# A nanobody against a DUF222 domain-containing protein

The target is a DUF222 domain-containing protein from Actinomycetota, possibly just one domain of it. The site spans helices and loops, mostly in its N-terminal half.

Target: MEAPQHMRALERANLVRLARAELKRAIARGDMEASEVVADCPWETESMTISELLTSQRRWGRTRARKFLMPLSLNENKQLGTLTSRQRRLLATELATRSTSRETLAV

Starting nanobody: QLQLVESGGGLVQAGGSLRLSCTASGSVGDQGWFRQGPGKEREFVAVIRISLGLKYYVDSVKGRFTISRDNAKNTLYLQMNSLKSEDTAVYYCAANLSRREFPNYWGKGTRVTVSS

In silico complex, binder last:
């Protein structure tokens, strides 16, 4: 029995939609770090914008996301799948650094 | 060539439980379960993103099914509780080699029959 190509086509769009929605909820709950998503860029996030990812984080609005991106010279509308290796490393590192510093101070 | 081998299917009464296993022959990025019931199209059941630990479920199985993985054994599990006759299907393990690719490797499937 061959892999069902027509089933892959029909199920792919739905799975991407469901996976992206659940990933955003995981980020909002704190079960998943945005830095890990940037580093990994899983298939459901390829067309997700940087703004979309950042504002999925708890207490991150559009203004905070824009202020965060300004010194990095990254366009908020750039899709995660289109980041160069340098841009990906920069964004992931800056997100992880902020998270680690915040976690240490808040405890 | 990545190979996926499912096991653990069988006959079980409604309300019962079953655990499916899927062993991969090499490194995988994501793994998941799909199923095809009699006369139905194949549908998504659950996916785990191994590196992230994220789990996604179709609504009809949330709270009843749990996807998990033993990384040392390179084995994916699907714990199915409170089984219903609607869960009767051939269950397929699926995987990708890269976290950036939609899952495109499939096992041969394991049959689950839930009797009333």
């Amino acid at each position: 029995m061959e892999a069902p190509q027509h089933m892959r086509a029909l199920e792919r769009a739905n799975l991407v939609r469901l996976a992206r929605a659940e990933l955003k909820r995981a980020i909002a709950r704190g079960d998943m770090e945005a830095s890990e998503v940037v580093a990994d860029c899983p298939w459901e996030t390829e067309s997700m914008t940087i703004s979309e990812l950042l504002t999925s984080q708890r207490r991150w609005g559009r203004t905070r996301a824009r202020k965060f991106l300004m010194p990095l010279s990254l366009n908020e509308n750039k899709q995660l799948g289109t980041l160069t290796s340098r841009q990906r490393r920069l964004l992931a590192t800056e997100l992880a650094t902020r998270s680690t510093s915040r976690e240490t101070l808040a405890v | 060539q990545l190979q996926l081998v499912e096991s653990g299917g069988g006959l079980v009464q409604a309300g019962g439980s079953l655990r499916l296993s899927c062993t991969a022959s090499g490194s995988v990025g994501d793994q998941g379960w799909f199923r095809q019931g009699p006369g139905k199209e194949r549908e998504f059941v659950a996916v785990i993103r191994i590196s992230l630990g994220l789990k996604y479920y179709v609504d009809s199985v949330k709270g009843r099914f749990t996807i998990s993985r033993d990384n040392a054994k390179n084995t994916l599990y699907l714990q199915m509780n409170s089984l219903k006759s609607e869960d009767t299907a051939v269950y397929y393990c699926a995987a990708n080699l890269s976290r950036r690719e939609f899952p495109n490797y499939w096992g041969k499937g394991t049959r689950v029959t839930v009797s009333s």

Every structure and outcome here comes from computation, not experiment. Residues are numbered sequentially along each chain, not by an antibody scheme. All edits are in the binder, and each variant is compared with its parent, the best design so far.

## Around target Trp43 and Glu44

What follows from phenylalanine in place of Pro103?

Prediction: The variant ranks higher and becomes the parent. Proline rests against target Trp43, while phenylalanine also reaches target Leu15 in this model. The larger ring probably covers this hydrophobic patch better.

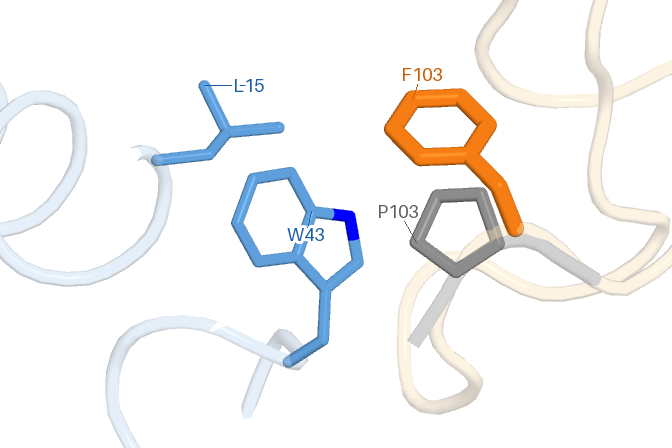
Phenylalanine (orange) in place of Pro103 (gray), with target Leu15 and Trp43 (blue). Each close-up shows one of several predicted models, with close polar atoms joined by dashes; some don't hold up in repeat predictions, and the text doesn't count them.

How does valine in place of Arg99 fare?

Prediction: The calculation favors it, and the edit is kept. The backbone hydrogen bond to target Trp43 persists, and valine adds packing on target Pro42, whose ring plausibly suits a compact nonpolar neighbor. Binder Tyr92 also gains contact with target Pro4.

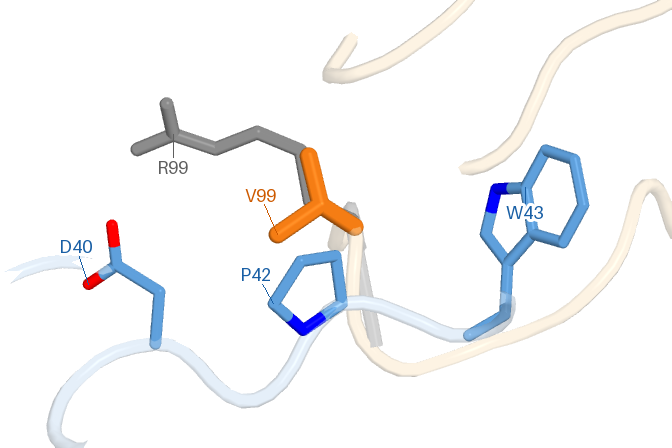
Valine in place of Arg99, with target Asp40, Pro42 and Trp43.

What about leucine in place of Asn96?

Prediction: It ranks far lower. Both residues only graze target Trp43, so direct contacts do not explain the drop. Elsewhere, binder Arg42 trades target Pro4 for a salt bridge with target Glu11, and binder Glu41 stops packing against target Arg8.

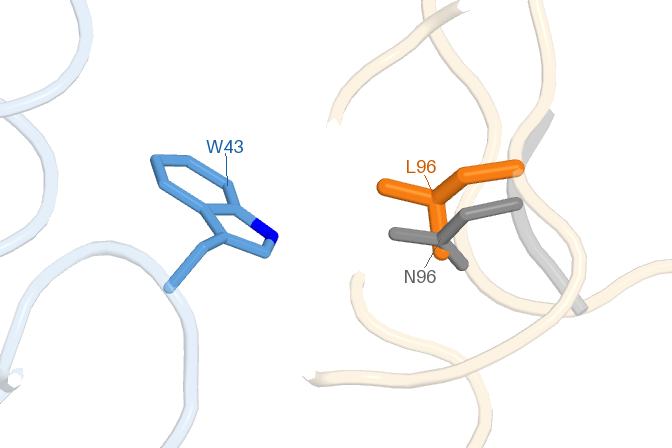
Leucine in place of Asn96, with target Trp43.

What does isoleucine in place of Arg49 do?

Prediction: The variant is predicted to bind far worse. Arginine lies against target Pro42 and forms a salt bridge with target Glu44. Short, uncharged isoleucine does neither, and new contacts elsewhere apparently cannot compensate.

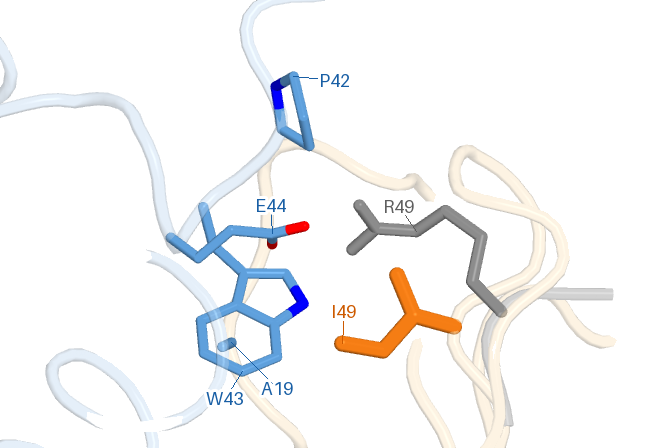
Isoleucine in place of Arg49, with target Ala19, Pro42, Trp43 and Glu44.

Where does phenylalanine in place of Val99 rank?

Prediction: It ranks lower. The ring retains valine's contacts and adds target Asp40, but an aromatic group may be a poor neighbor for that carboxylate.

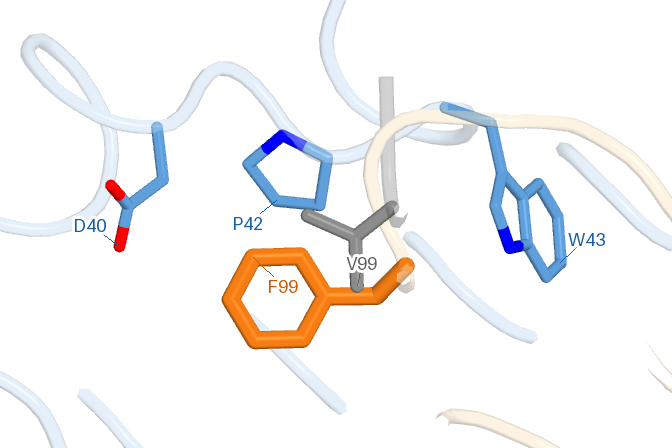
Phenylalanine in place of Val99, with target Asp40, Pro42 and Trp43.

## Across the nanobody's binding loops

What happens with valine in place of Leu52 and serine in place of Glu101?

Prediction: The pair is predicted to bind better, and both edits carry forward. Valine largely gives up leucine's contact with target Met32, while serine, like glutamate, only brushes target Trp43. Binder Leu54 gains packing on target Ala26, which may help, but neither edit can be credited alone.

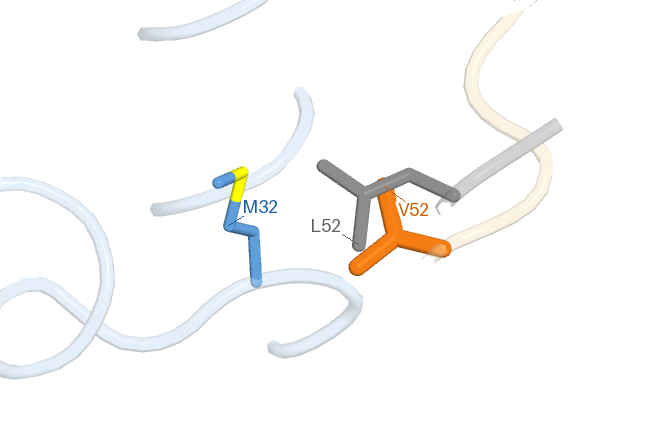
Valine in place of Leu52, with target Met32.

How does glutamate in place of Asp30 compare?

Prediction: The calculation disfavors it. Glutamate keeps the hydrogen bond to target Trp43 and adds packing there, but binder Phe34 loses target Leu15 and binder Leu54 loses target Ala26. The extra methylene may nudge the partners out of alignment.

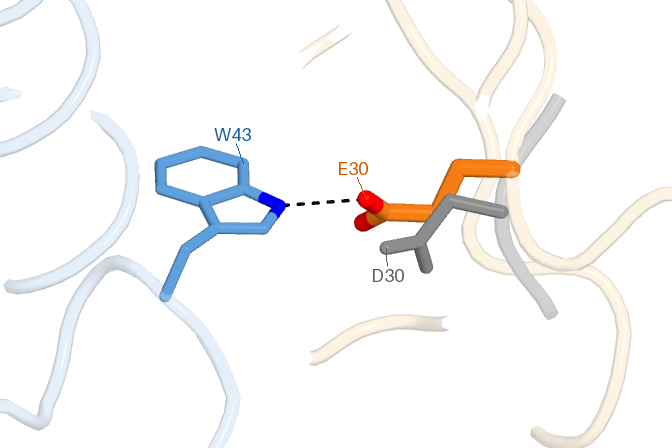
Glutamate in place of Asp30, with target Trp43.

What comes of histidine in place of Asn104?

Prediction: The rank is about the same, and the parent stays. Asparagine hardly reaches target Gln5, and histidine makes no consistent contact, so little appears to be at stake.

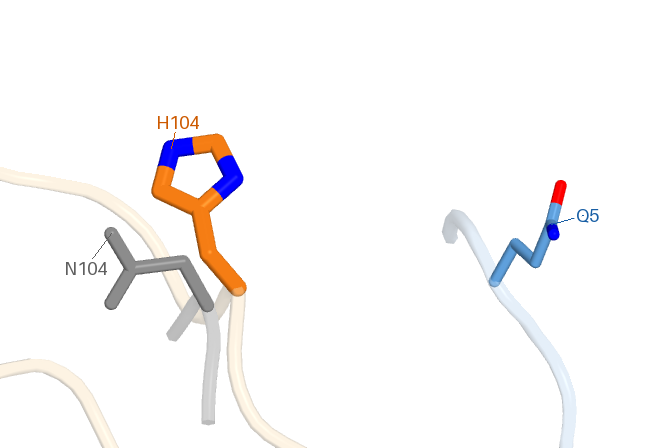
Histidine in place of Asn104, with target Gln5.

And aspartate in place of Asn104?

Prediction: The calculation has no clear preference, so asparagine remains. Aspartate finds no lasting partner on the target, suggesting that its charge sits outside the interface.

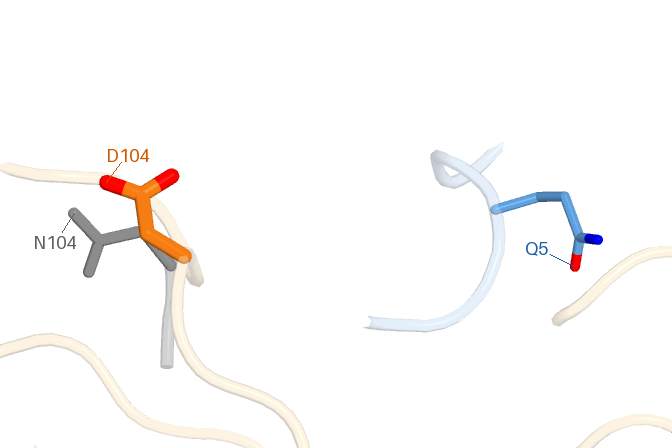
Aspartate in place of Asn104, with target Gln5.

What is the effect of glutamine in place of Asn96?

Prediction: It is strongly disfavored by the calculation. Contact with target Trp43 stays marginal, and binder Val47 gains target Leu15, neither of which explains the result. Since the amide is retained, side-chain length may matter.

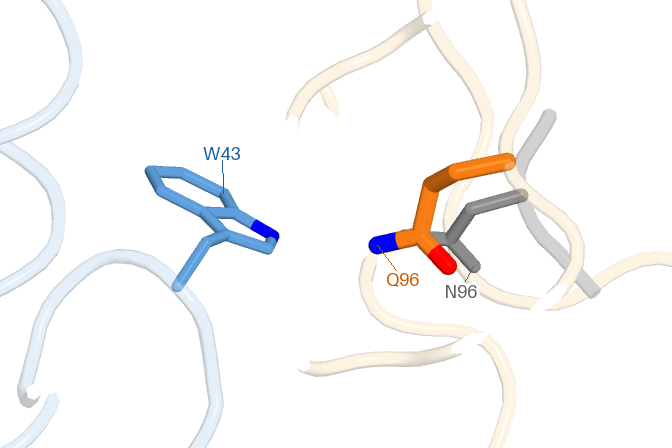
Glutamine in place of Asn96, with target Trp43.

## Charged and aromatic contacts near target Pro42

How does methionine in place of Arg49 fare?

Prediction: It ranks far lower. The variant cannot be placed reliably on the target, so its contacts are unknown. Like isoleucine, methionine cannot form arginine's salt bridge with target Glu44, which suggests that the charge matters.

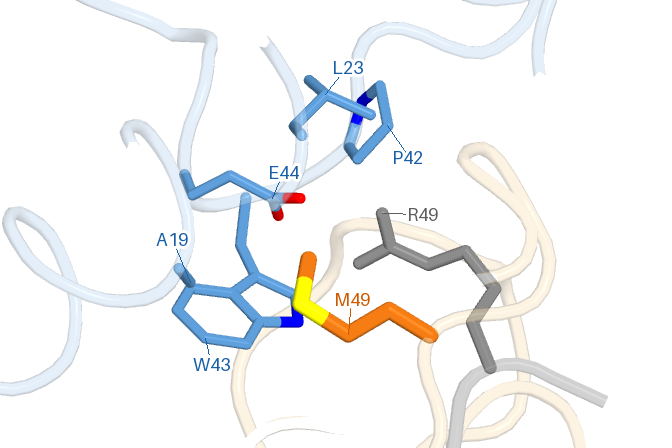
Methionine in place of Arg49, overlaid on the parent's pose, with target Pro42, Trp43 and Glu44.

What follows from glycine in place of Arg100?

Prediction: Much worse binding is predicted. Arginine sits near the like charge of target Arg88, whereas glycine merely skims the target around Pro42. Removing repulsion should help, so the contacts leave this unexplained. Glycine may make the loop too flexible.

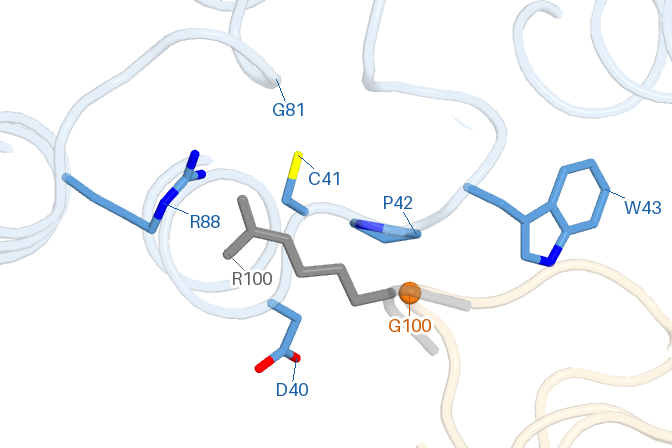
Glycine in place of Arg100, with target Cys41, Pro42, Trp43 and Arg88.

Where does serine in place of Phe103 rank?

Prediction: It falls far below the parent. Phenylalanine leans on target Trp43, while small, polar serine holds no stable contact, probably leaving part of that ring uncovered.

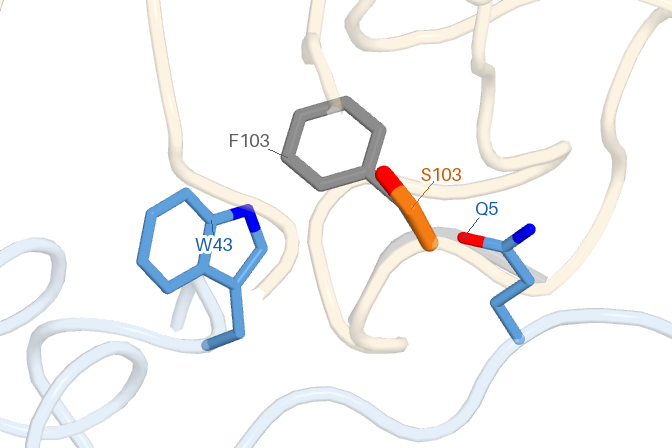
Serine in place of Phe103, with target Gln5 and Trp43.

## The target's helical face and the Trp43 region

What happens with tyrosine in place of Leu54 and phenylalanine in place of Val99?

Prediction: Together they rank lower. Leucine touches target Leu23 and Ala26. Tyrosine keeps Ala26, exchanges Leu23 for target Met32 and hydrogen-bonds to the backbone of target Glu22. Phenylalanine again adds target Asp40 and is already disfavored alone, so tyrosine's own effect is unclear.

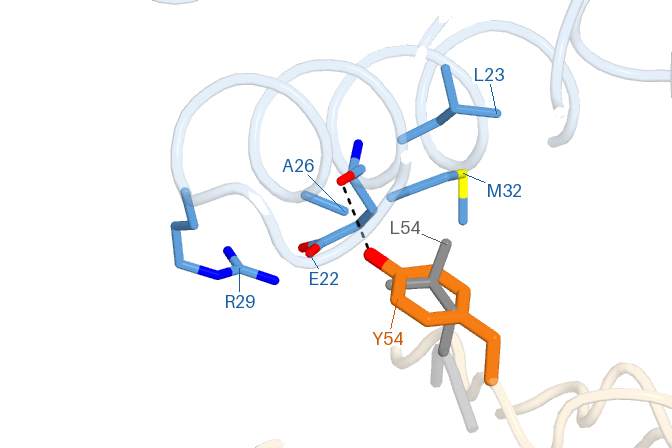
Tyrosine in place of Leu54, with target Glu22, Leu23, Ala26 and Met32.

What does methionine in place of Asp30 do?

Prediction: The calculation strongly disfavors it. Packing replaces the hydrogen bond to target Trp43, and binder Glu41 comes near the like charge of target Glu11. Taken with the glutamate variant, this suggests a need for a short hydrogen-bond acceptor.

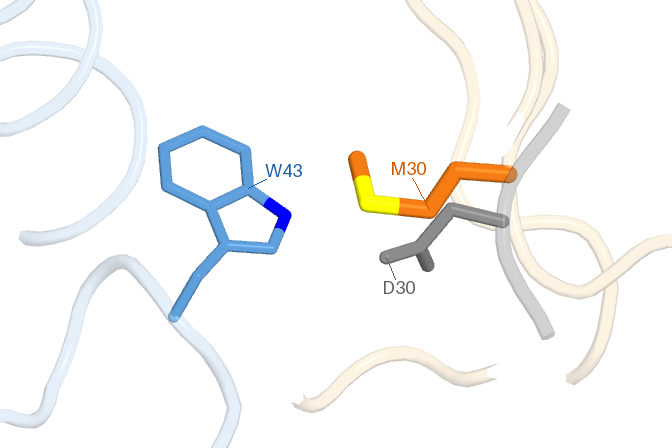
Methionine in place of Asp30, with target Trp43.

How does lysine in place of Val99 compare?

Prediction: It is predicted to bind worse, although it keeps valine's contacts and adds packing and a salt bridge with target Asp40. Arginine, phenylalanine and lysine all trail valine, so compactness seems more valuable here than reach.

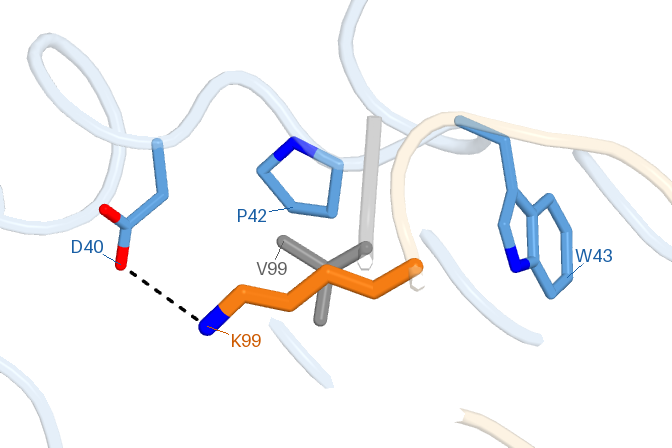
Lysine in place of Val99, with target Asp40, Pro42 and Trp43.

What about tryptophan in place of Arg100?

Prediction: This variant ranks lower. The like-charge pairing with target Arg88 disappears, but tryptophan scarcely engages the target, and binder Glu41 loses its salt bridge with target Arg8. As with glycine, the edit may remove some indirect support that arginine provides.

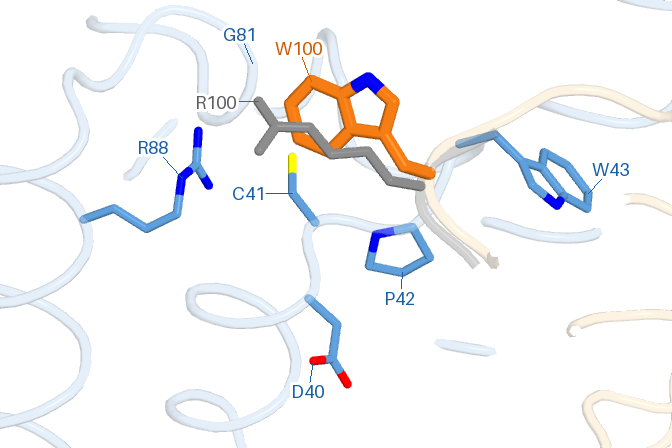
Tryptophan in place of Arg100, with target Asp40, Cys41, Pro42, Trp43 and Arg88.

What comes of tryptophan in place of Asn96?

Prediction: Predicted binding is far worse. Where asparagine only grazes target Trp43, tryptophan reaches target Met7 and Leu15. However, binder Phe34 loses target Leu15 and binder Phe103 loses target Trp43, so the bulky ring probably crowds its neighbors.

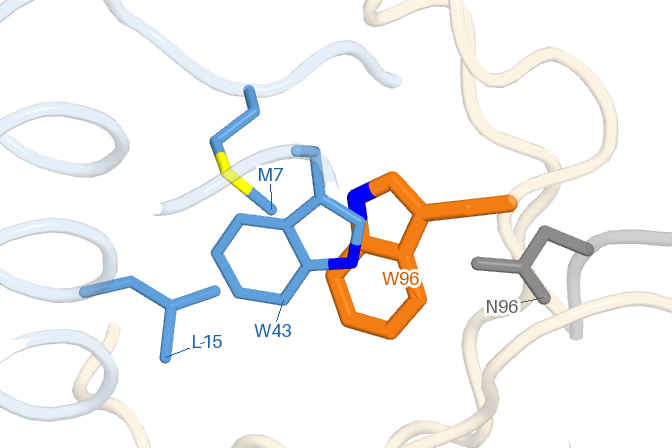
Tryptophan in place of Asn96, with target Met7, Leu15 and Trp43.

## The whole interface

The best design carries phenylalanine in place of Pro103, valine in place of Arg99, valine in place of Leu52 and serine in place of Glu101. It ranks far higher than the start, and its interface is predicted with moderate confidence.

Final nanobody: QLQLVESGGGLVQAGGSLRLSCTASGSVGDQGWFRQGPGKEREFVAVIRISVGLKYYVDSVKGRFTISRDNAKNTLYLQMNSLKSEDTAVYYCAANLSVRSFFNYWGKGTRVTVSS

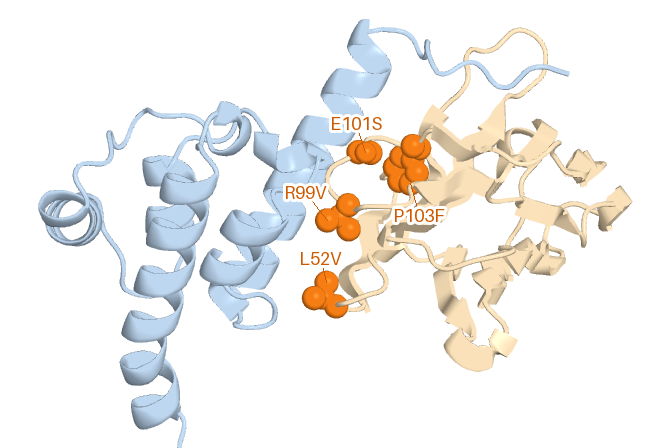
The final complex, with the target pale blue, the binder pale orange and side chains that differ from the start as orange spheres.

The predictions favor a binder that surrounds target Trp43 with a short hydrogen-bond acceptor at position 30, aromatic rings at 102 and 103, and a backbone hydrogen bond from 99, where compact valine also meets target Pro42. They favor arginine at 49, paired with target Glu44. Along the target's helical face, the model places binder Phe34 and Phe44 against Leu15, and binder Leu54 against Leu23 and Ala26.

They also favor keeping binder Asn96 and Arg100, whose contacts understate their importance, while position 104 tolerates both replacements tried. The edits to avoid are those that enlarge 30, 96 or 99, remove the charge at 49, or strip the ring from 103, even when they bring new contacts.